Client: What surface of the target does this antibody Fv cover?

Consultant: It covers a stretch of loops rich in charged side chains, along with one face of a neighbouring helix, on a PARP-type domain-containing protein from Lachnospiraceae.

Client: Here is the target sequence: MIELTDKKKKSLLEKYKERHGGCAICPGCKEYIRGSDELADVEYIKTKRGTEVFLHRGCFEKVWR

And here is the starting design: VH: QVQLVQSGAEVKKPGASVKVSCKAFGYTFTFRKMHWVRQAPGQGLEWVGWINLSSGKTNYAQKFQGRVTMTRDTSISTAYMELSRLRSDDTAVYYCARSLPGETYETIWGQGTMVTVSS VL: DIQMTQSPSSVSASVGDRVTIACRASESVKYDLNWYQQRPGKAPQLLIYAASRLVSGVPSRFSGSGSGTDFTLTINSLQPEDFATYYCQQDDTYPLTFGGGTKLEIK

A model of the two together, with the target as the first chain:
């Protein structure tokens, strides 16, 4: 996985939201990811098939690792 | 089900401090933010700040920076907001609030704590 | 700070009416706009998040729309329980800010 800057992570999140009706949902806790969320607490994963996933760091560590 | 129960009403003199508690019942106390919002009588809502219940990190509106301290005690599922150097315009109902995880995606608010500041 | 301006500040309406409430942000909040209902003497309750997403259990007569700076809450076929104060709130940028509220009164 490639570490992203907060600026790039923010840009990816905004573009994702545009494609998904303004909303990005963390698969771990099922809460939407807000513009006010601290980007250090948001993880981004792009799967081999190109599926983009945003999730909260606490959820990443508990669900994915 | 998750419920937030706040401490009782307080009457304070200008210059004093107040500490409001917010006790969570149910399963989801940690790793999410607890927000504090106040509402002066007959007025709208004003965000005071949040505390991350897992890390203890805080974020305060600049208006309250230096006068507010938010803490939590995870062993008793309780968040606290302390406001110092009280003024009459701090008179308000203070609410704690958090989001619920899962399919419902709703918020839970405490019942509110009236803080009255008068000389 | 992002200022949130609601209009109207109050509206008088009858059961069965359609009511539209506007919320304008002083700068773009993208989709990060929430709507709350507050009944007298009660804490606020979330109705709509991410501009248009209804909270589970909220009746379908409520709808939200908009993005960027201009947002609308619509209530179709008002019911007696809908007479309350409604607040918009942005959560794009700190500090989080609320609109001034719209009081919906029975005619």
């Amino acid at each position: 996985m490639i570490e992203l800057t907060d600026k790039k992570k923010k840009s990816l999140l905004e573009k994702y939201k545009e494609r998904h009706g303004g909303c990005a949902i963390c698969p771990g806790c099922k809460e939407y990811i807000r513009g006010s969320d601290e980007l250090a607490d948001v993880e981004y994963i792009k799967t081999k098939r190109g599926t983009e996933v945003f999730l909260h760091r606490g959820c990443f560590e508990k669900v994915w690792r | 089900q998750v419920q937030l129960v706040q401490s009782g009403a307080e009457v304070k003199k200008p210059g004093a401090s107040v500490k409001v508690s917010c006790k969570a019942f149910g399963y989801t106390f940690t790793f999410r933010k607890m927000h504090w919002v106040r509402q002066a009588p007959g007025q709208g809502l004003e965000w005071v700040g949040w505390i991350n219940l897992s890390s203890g990190k805080t974020n305060y509106a600049q208006k309250f920076q230096g006068r507010v301290t938010m803490t939590r005690d995870t062993s008793i599922s309780t968040a606290y907001m302390e406001l110092s150097r009280l003024r009459s315009d701090d008179t308000a109902v203070y609410y704690c609030a958090r989001s619920l995880p899962g399919e419902t995606y709703e918020t839970i608010w405490g019942q509110g704590t009236m803080v009255t500041v008068s000389s | 700070d992002i200022q949130m301006t609601q209009s109207p500040s109050s509206v008088s309406a009858s059961v069965g009416d359609r009511v539209t409430i506007a919320c304008r942000a002083s700068e773009s909040v993208k989709y990060d706009l929430n709507w709350y209902q507050q009944r007298p003497g009660k804490a606020p309750q979330l109705l709509i998040y991410a501009a248009s997403r209804l909270v589970s259990g909220v009746p379908s007569r409520f709808s939200g729309s908009g993005s960027g700076t201009d947002f609308t809450l619509t209530i179709n076929s008002l019911q007696p329980e809908d007479f309350a104060t409604y607040y918009c709130q942005q959560d794009d940028t700190y500090p989080l800010t609320f609109g001034g509220g719209t009081k919906l009164e029975i005619k």

Consultant: Every structure and binding outcome we discuss is predicted rather than measured. Binder residues are marked heavy or light, and unmarked residues are the target's. Numbering is sequential along each chain, with no antibody scheme.

Client: The first candidate is heavy G102->A + heavy Y105->F + light Y31->F. The glycine bonds to the C29 backbone, the heavy tyrosine lies along K30, E31 and Y32, and the light tyrosine touches G22. Does it outperform the starting design?

Consultant: No, they are predicted to perform alike, so the start stays. The alanine bonds to the K30 backbone instead. Heavy F105, lacking the hydroxyl, loses steady contact, while light F31 adds K17 and E18. Gains and losses may cancel.

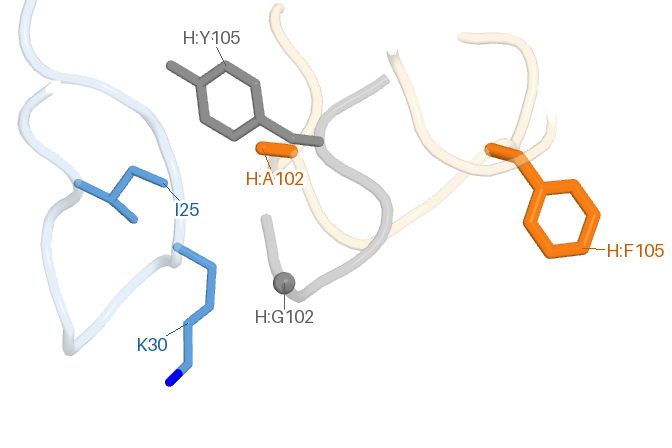
Heavy Y105->F and heavy G102->A near I25 and K30, with the old binder overlaid on the new pose, old side chains gray, new ones orange and target residues blue. Each close-up shows one of several predicted models, with close polar atoms joined by dashes; the discussion ignores those that don't recur across predictions.

Client: Heavy F31 touches C59 and K62, heavy P101 grazes C29 and E31, and light D92 pairs backbones with S36. My claim is that heavy F31->Y + heavy P101->V + light D92->Y binds better. Agree or disagree?

Consultant: Disagree; it is modelled as about equal and is not kept. Heavy Y31 retains only K62, the valine rests on C29, and light Y92 reaches K10 and E14. Heavy K33 loses its salt bridge to D37, possibly offsetting those additions.

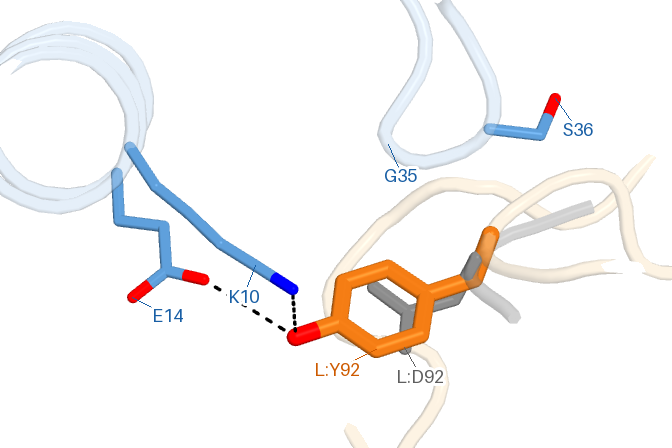
Light D92->Y beside K10, E14, G35 and S36.

Client: Tell me if light D92->Y alone, at that S36 backbone contact, compromises binding.

Consultant: No, predicted binding is intact, though no better, so the start stands. The tyrosine keeps the backbone bond, leans on K10 and hydrogen-bonds to E14. Light K30 stops packing against E14, so this may be a trade of contacts.

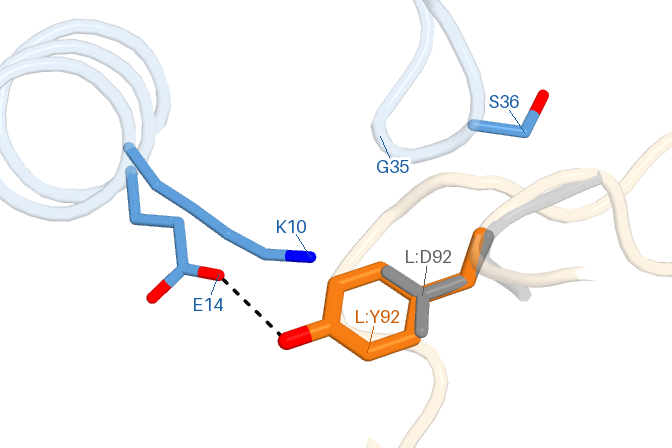
Light D92->Y on its own, with K10, E14, G35 and S36.

Client: Heavy S99 hydrogen-bonds to E31, light R53 contacts H20 and C23, and light L96 grazes S36. Does heavy S99->F + light R53->H + light L96->R render the binder less effective?

Consultant: No, it is computed to be equally effective, and nothing carries forward. The phenylalanine exchanges a hydrogen bond for packing on E31 and R34, and the histidine keeps C23. Light R96 bonds to S36 but puts positive charge near R34, which may cancel that benefit.

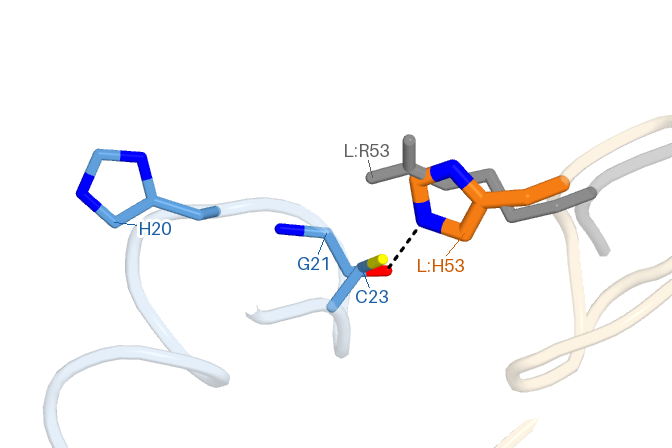
Light R53->H near H20, G21 and C23.

Client: Would light R53->H alone help or hurt, given the arginine's hydrogen bond to the H20 backbone?

Consultant: Neither, really, in the prediction, so we stay with the start. That bond disappears while packing against C23 remains, suggesting the bond is dispensable.

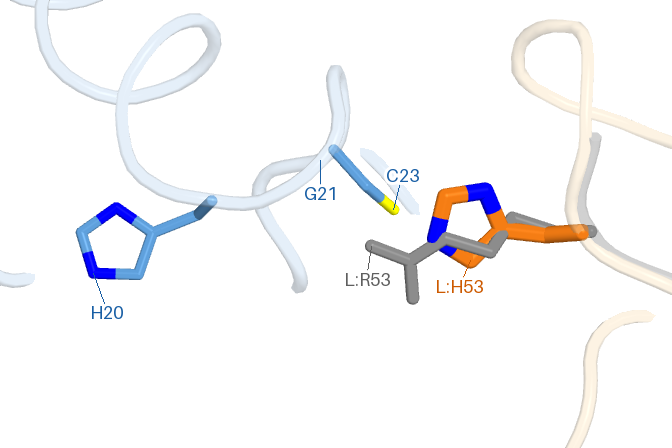
Light R53->H on its own, with H20, G21 and C23.

Client: Light D91 forms a salt bridge with R34 and hydrogen bonds with Y32 and S36. Does light D91->E outperform the best design so far?

Consultant: No, they are expected to perform alike, and aspartate stays. The longer acid loses the Y32 bond but holds R34 and S36, probably preserving what matters here.

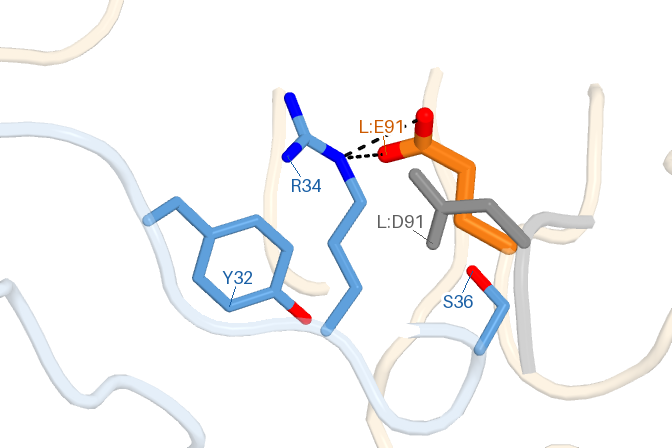
Light D91->E among Y32, R34 and S36.

Client: Heavy P101 only brushes C29 and E31. I claim heavy P101->H makes a better binder. Do you agree?

Consultant: I disagree; it is predicted to be about equal, so proline remains. Histidine settles against both residues, but heavy R32 stops packing on E31, perhaps leaving no net gain.

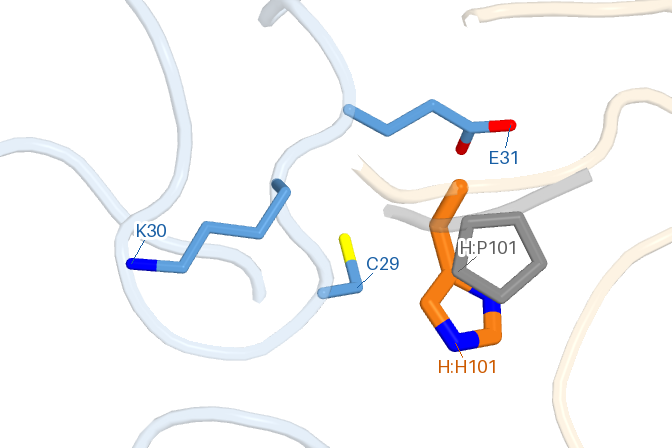
Heavy P101->H beside C29, K30 and E31.

Client: Light Y94 rests against S36 and hydrogen-bonds to its backbone. Tell me if light Y94->N compromises binding.

Consultant: It doesn't; it greatly strengthens predicted binding and becomes the best design so far. Asparagine keeps the hydrogen bond without the ring's packing, and heavy N52 gains a bond to E38. The smaller side chain may let this target loop seat better across both chains.

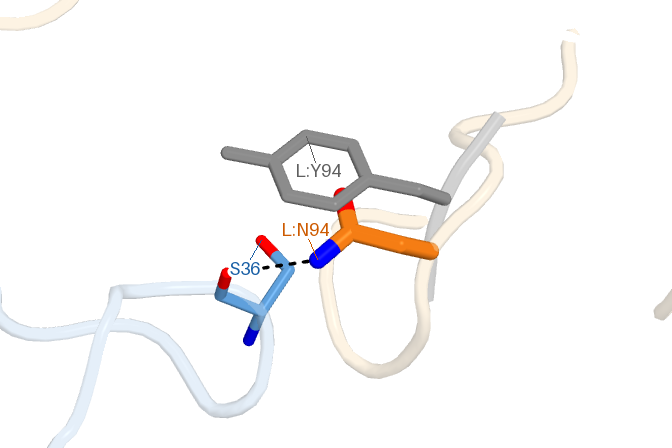
Light Y94->N next to S36.

Client: In that design, heavy F31 has no steady contact, while heavy G102 and light D92 pair backbones with C29 and S36 respectively. Does heavy F31->I + heavy G102->N + light D92->G render it less effective?

Consultant: Yes, it is modelled as less effective and is dropped. The isoleucine only grazes K62, the asparagine loses the C29 backbone bond, and light G92 keeps its S36 bond. Crowding at heavy 102 or extra flexibility at light 92 could be responsible, but neither is isolated.

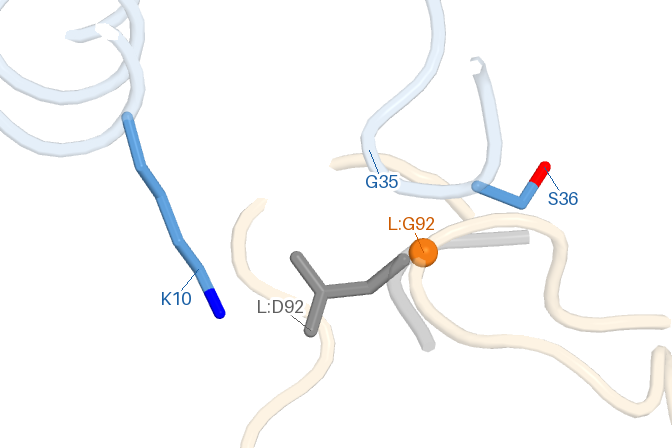
Light D92->G near K10, G35 and S36.

Client: Would heavy T107->L + light R53->H + light D92->Y help or hurt? The threonine has no steady contact, the arginine meets H20 and C23, and the aspartate pairs with S36.

Consultant: It helps predicted binding, and all three substitutions carry forward. The leucine makes no steady contact, the histidine keeps C23, and the tyrosine adds packing and hydrogen bonds with K10 and E14. Both light substitutions were neutral alone, so their value may depend on light N94 or on the combination, or the leucine may act indirectly.

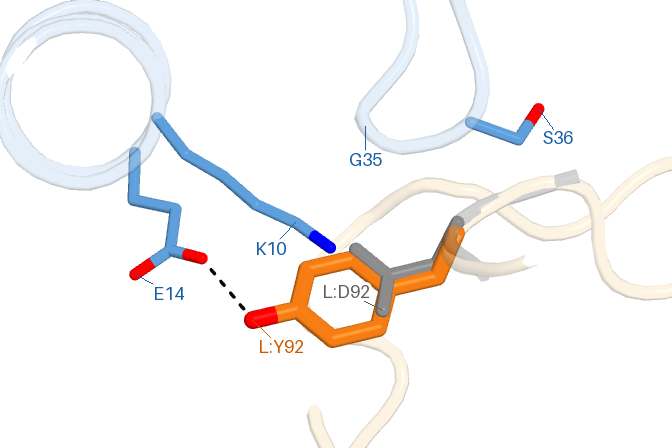
Light D92->Y facing K10, E14, G35 and S36.

Client: Light T93 scarcely reaches K10 and S36. Does light T93->Y outperform the best design so far?

Consultant: No, they are computed to perform alike, so threonine stays. The ring also just skims those residues, so its extra bulk apparently finds little to grip.

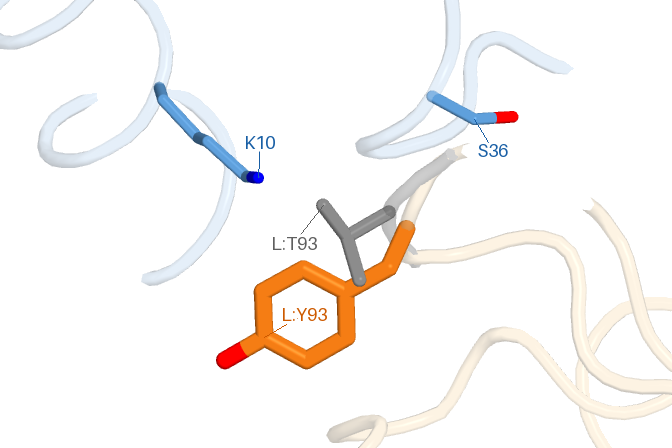
Light T93->Y near K10 and S36.

Client: Light Y92 now engages K10, E14 and S36. Suppose I claim light Y92->S is a better binder. Agree or disagree?

Consultant: Disagree; it is predicted to bind worse, and tyrosine stays. Serine keeps only the S36 backbone bond. This single substitution suggests that reaching the helix at K10 and E14 matters in this design, although tyrosine brought no gain over aspartate in the starting one.

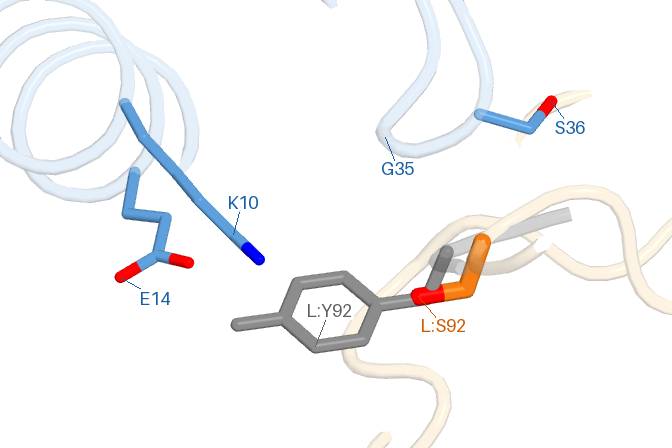
Light Y92->S with K10, E14, G35 and S36.

Client: Heavy K33 forms a salt bridge with D37 and touches E38. Heavy Y105 lies against E31 and Y32 and bonds to R34. Tell me if heavy K33->Y + heavy Y105->H compromises binding.

Consultant: It doesn't; modelled binding strengthens, making this the best design so far. Heavy Y33 packs against E38 and hydrogen-bonds to both its side chain and backbone, while the histidine keeps only Y32. The closer hold on E38 may outweigh lost salt bridges to D37 and E31, though neither substitution can take sole credit.

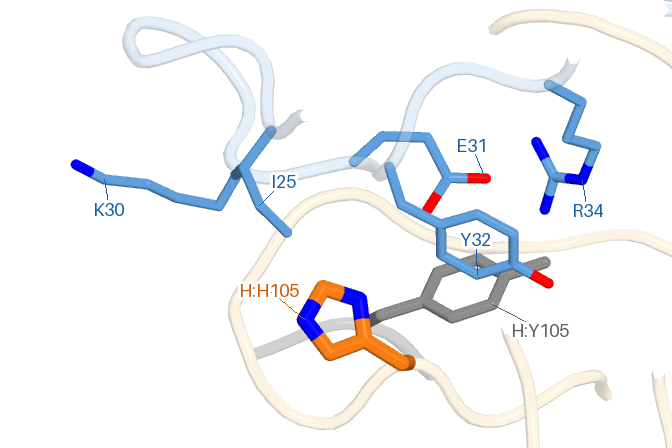
Heavy Y105->H among I25, K30, E31, Y32 and R34.

Client: Heavy K57 pairs its charge with E38. Light D32 does so with K17 and also bonds to the G35 backbone. Does heavy K57->Y + light D32->S render the binder less effective?

Consultant: Yes, weaker binding is expected, so both are set aside. The tyrosine still touches E38 and the serine only grazes E14 and K17. Losing both salt bridges is a plausible cause, and light Y92 also loses its bond to E14.

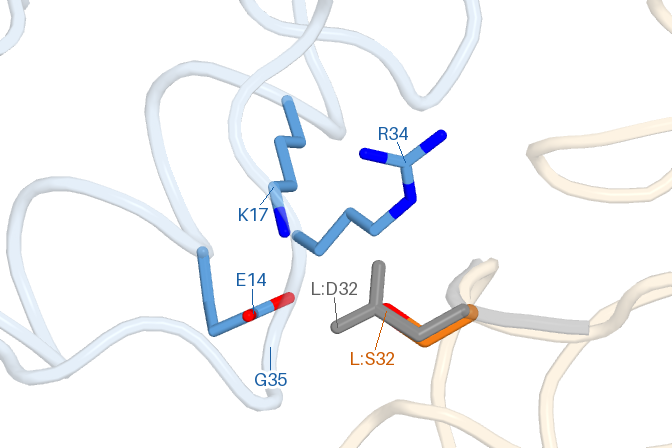
Light D32->S near E14, K17, R34 and G35.

Client: Heavy Y33 holds E38, light H53 touches C23, and light Y92 meets K10, E14 and S36. Would heavy Y33->K + light H53->R + light Y92->D help or hurt?

Consultant: It hurts in the prediction, so these reversions are not kept. Lysine regains D37 and arginine bonds to the H20 and G21 backbones, but the tyrosines' contacts with E38 and the helix vanish. Light D92 also sits near the like-charged E14, which probably adds to the cost.

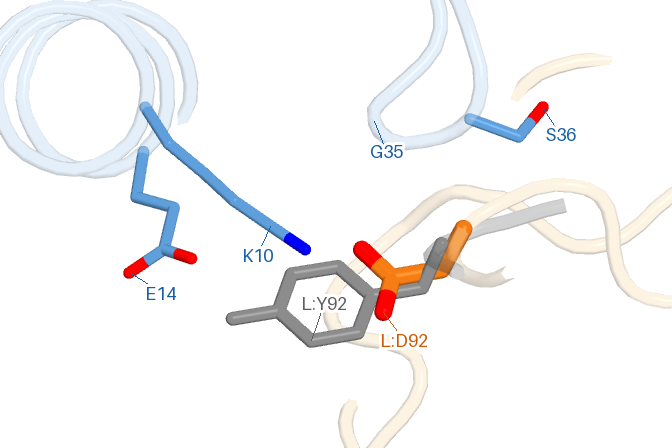
Light Y92->D beside K10, E14, G35 and S36.

Client: Light T93 still just brushes K10 and S36. Does the light T93->S candidate outperform the best design so far?

Consultant: No, their predicted binding is alike, and threonine remains. Serine makes the same glancing contacts. With larger and smaller residues both neutral, this side chain seems to contribute little.

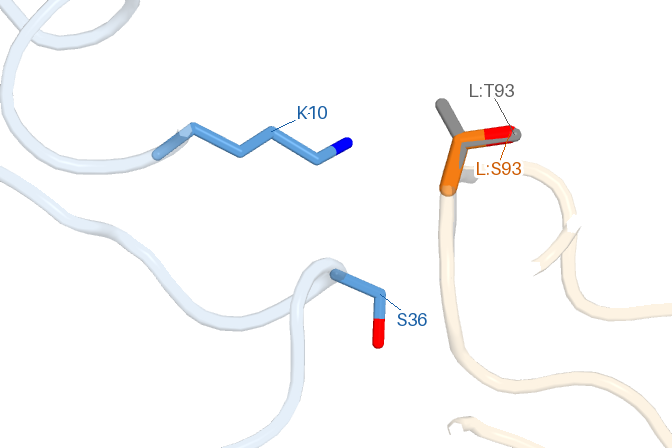
Light T93->S near K10 and S36.

Client: Light N34 now has only marginal contact with Y32. My claim is that light N34->L binds better. Agree or disagree?

Consultant: Disagree; it is computed to be about equal and is not adopted. Leucine only skims Y32 and R34, perhaps too loosely to matter. Heavy H105 gains contact with E31 to no evident benefit.

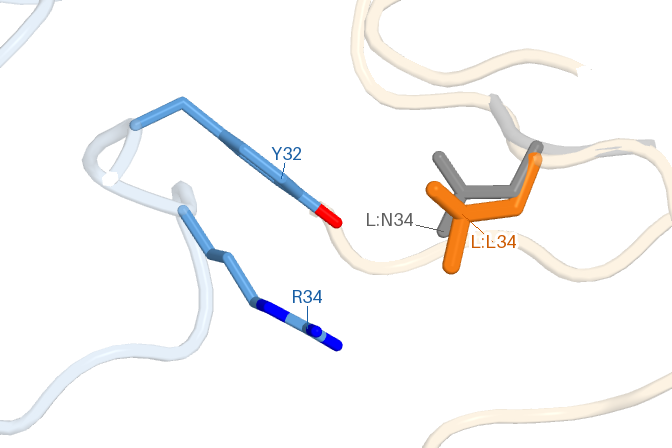
Light N34->L near Y32 and R34.

Client: Heavy N52 hydrogen-bonds to E38, and light N94 to the S36 backbone. Tell me if heavy N52->K + light N94->Y compromises binding.

Consultant: Yes, predicted binding is severely compromised, and both asparagines stay. Lysine forms salt bridges with E38 and D41, and the tyrosine packs on S36 again, but heavy Y33 loses its packing on E38 and light D91 its backbone bond with G35. Undoing the earlier gain at light 94 is a likely cause, though the lysine may contribute.

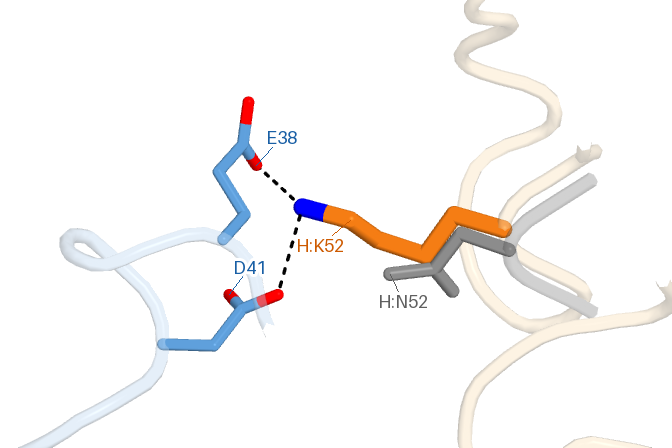
Heavy N52->K facing E38 and D41.

Client: Which design comes out best overall?

Consultant: The one carrying heavy K33->Y + heavy Y105->H + heavy T107->L + light R53->H + light D92->Y + light Y94->N. It is predicted to bind far better than the start, with a confidently modelled interface.

Its sequence is: VH: QVQLVQSGAEVKKPGASVKVSCKAFGYTFTFRYMHWVRQAPGQGLEWVGWINLSSGKTNYAQKFQGRVTMTRDTSISTAYMELSRLRSDDTAVYYCARSLPGETHELIWGQGTMVTVSS VL: DIQMTQSPSSVSASVGDRVTIACRASESVKYDLNWYQQRPGKAPQLLIYAASHLVSGVPSRFSGSGSGTDFTLTINSLQPEDFATYYCQQDYTNPLTFGGGTKLEIK

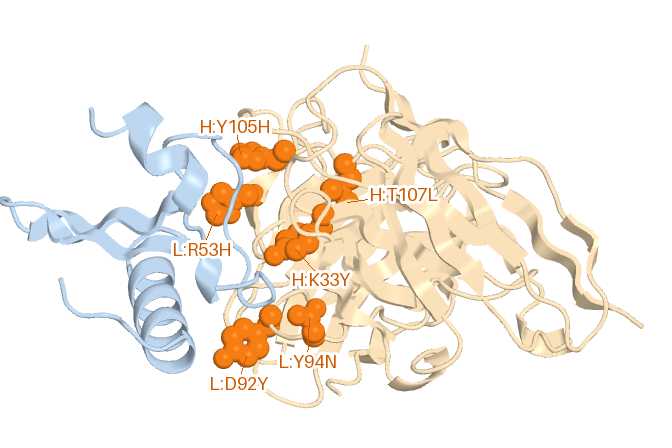
The whole final complex, with the target pale blue, the binder pale orange and side chains that differ from the start as orange spheres.

Client: So what does this target want from a binder?

Consultant: The predictions favor a close hold on the loop from R34 to E38. The clearest preference is for compact, polar asparagine over tyrosine at light 94, bonded to the S36 backbone. Alongside it, they favor tyrosine at light 92, reaching K10 and E14.

The best design also places acids at light 91 and light 32 against R34 and K17, and surrounds E38 with heavy Y33, heavy W50, heavy N52 and heavy K57. Heavy G102 pairs backbones with C29. Support for these comes mostly from contacts and combined substitutions, so it is less certain. Light 93 tolerates both large and small side chains.

The predictions disfavor shrinking light 92 or restoring the ring at light 94. Combinations that remove the K17 and E38 salt bridges, or that put asparagine at heavy 102, also fare worse. Avoid judging a substitution by its new contacts alone, since even added salt bridges can accompany much weaker predicted binding.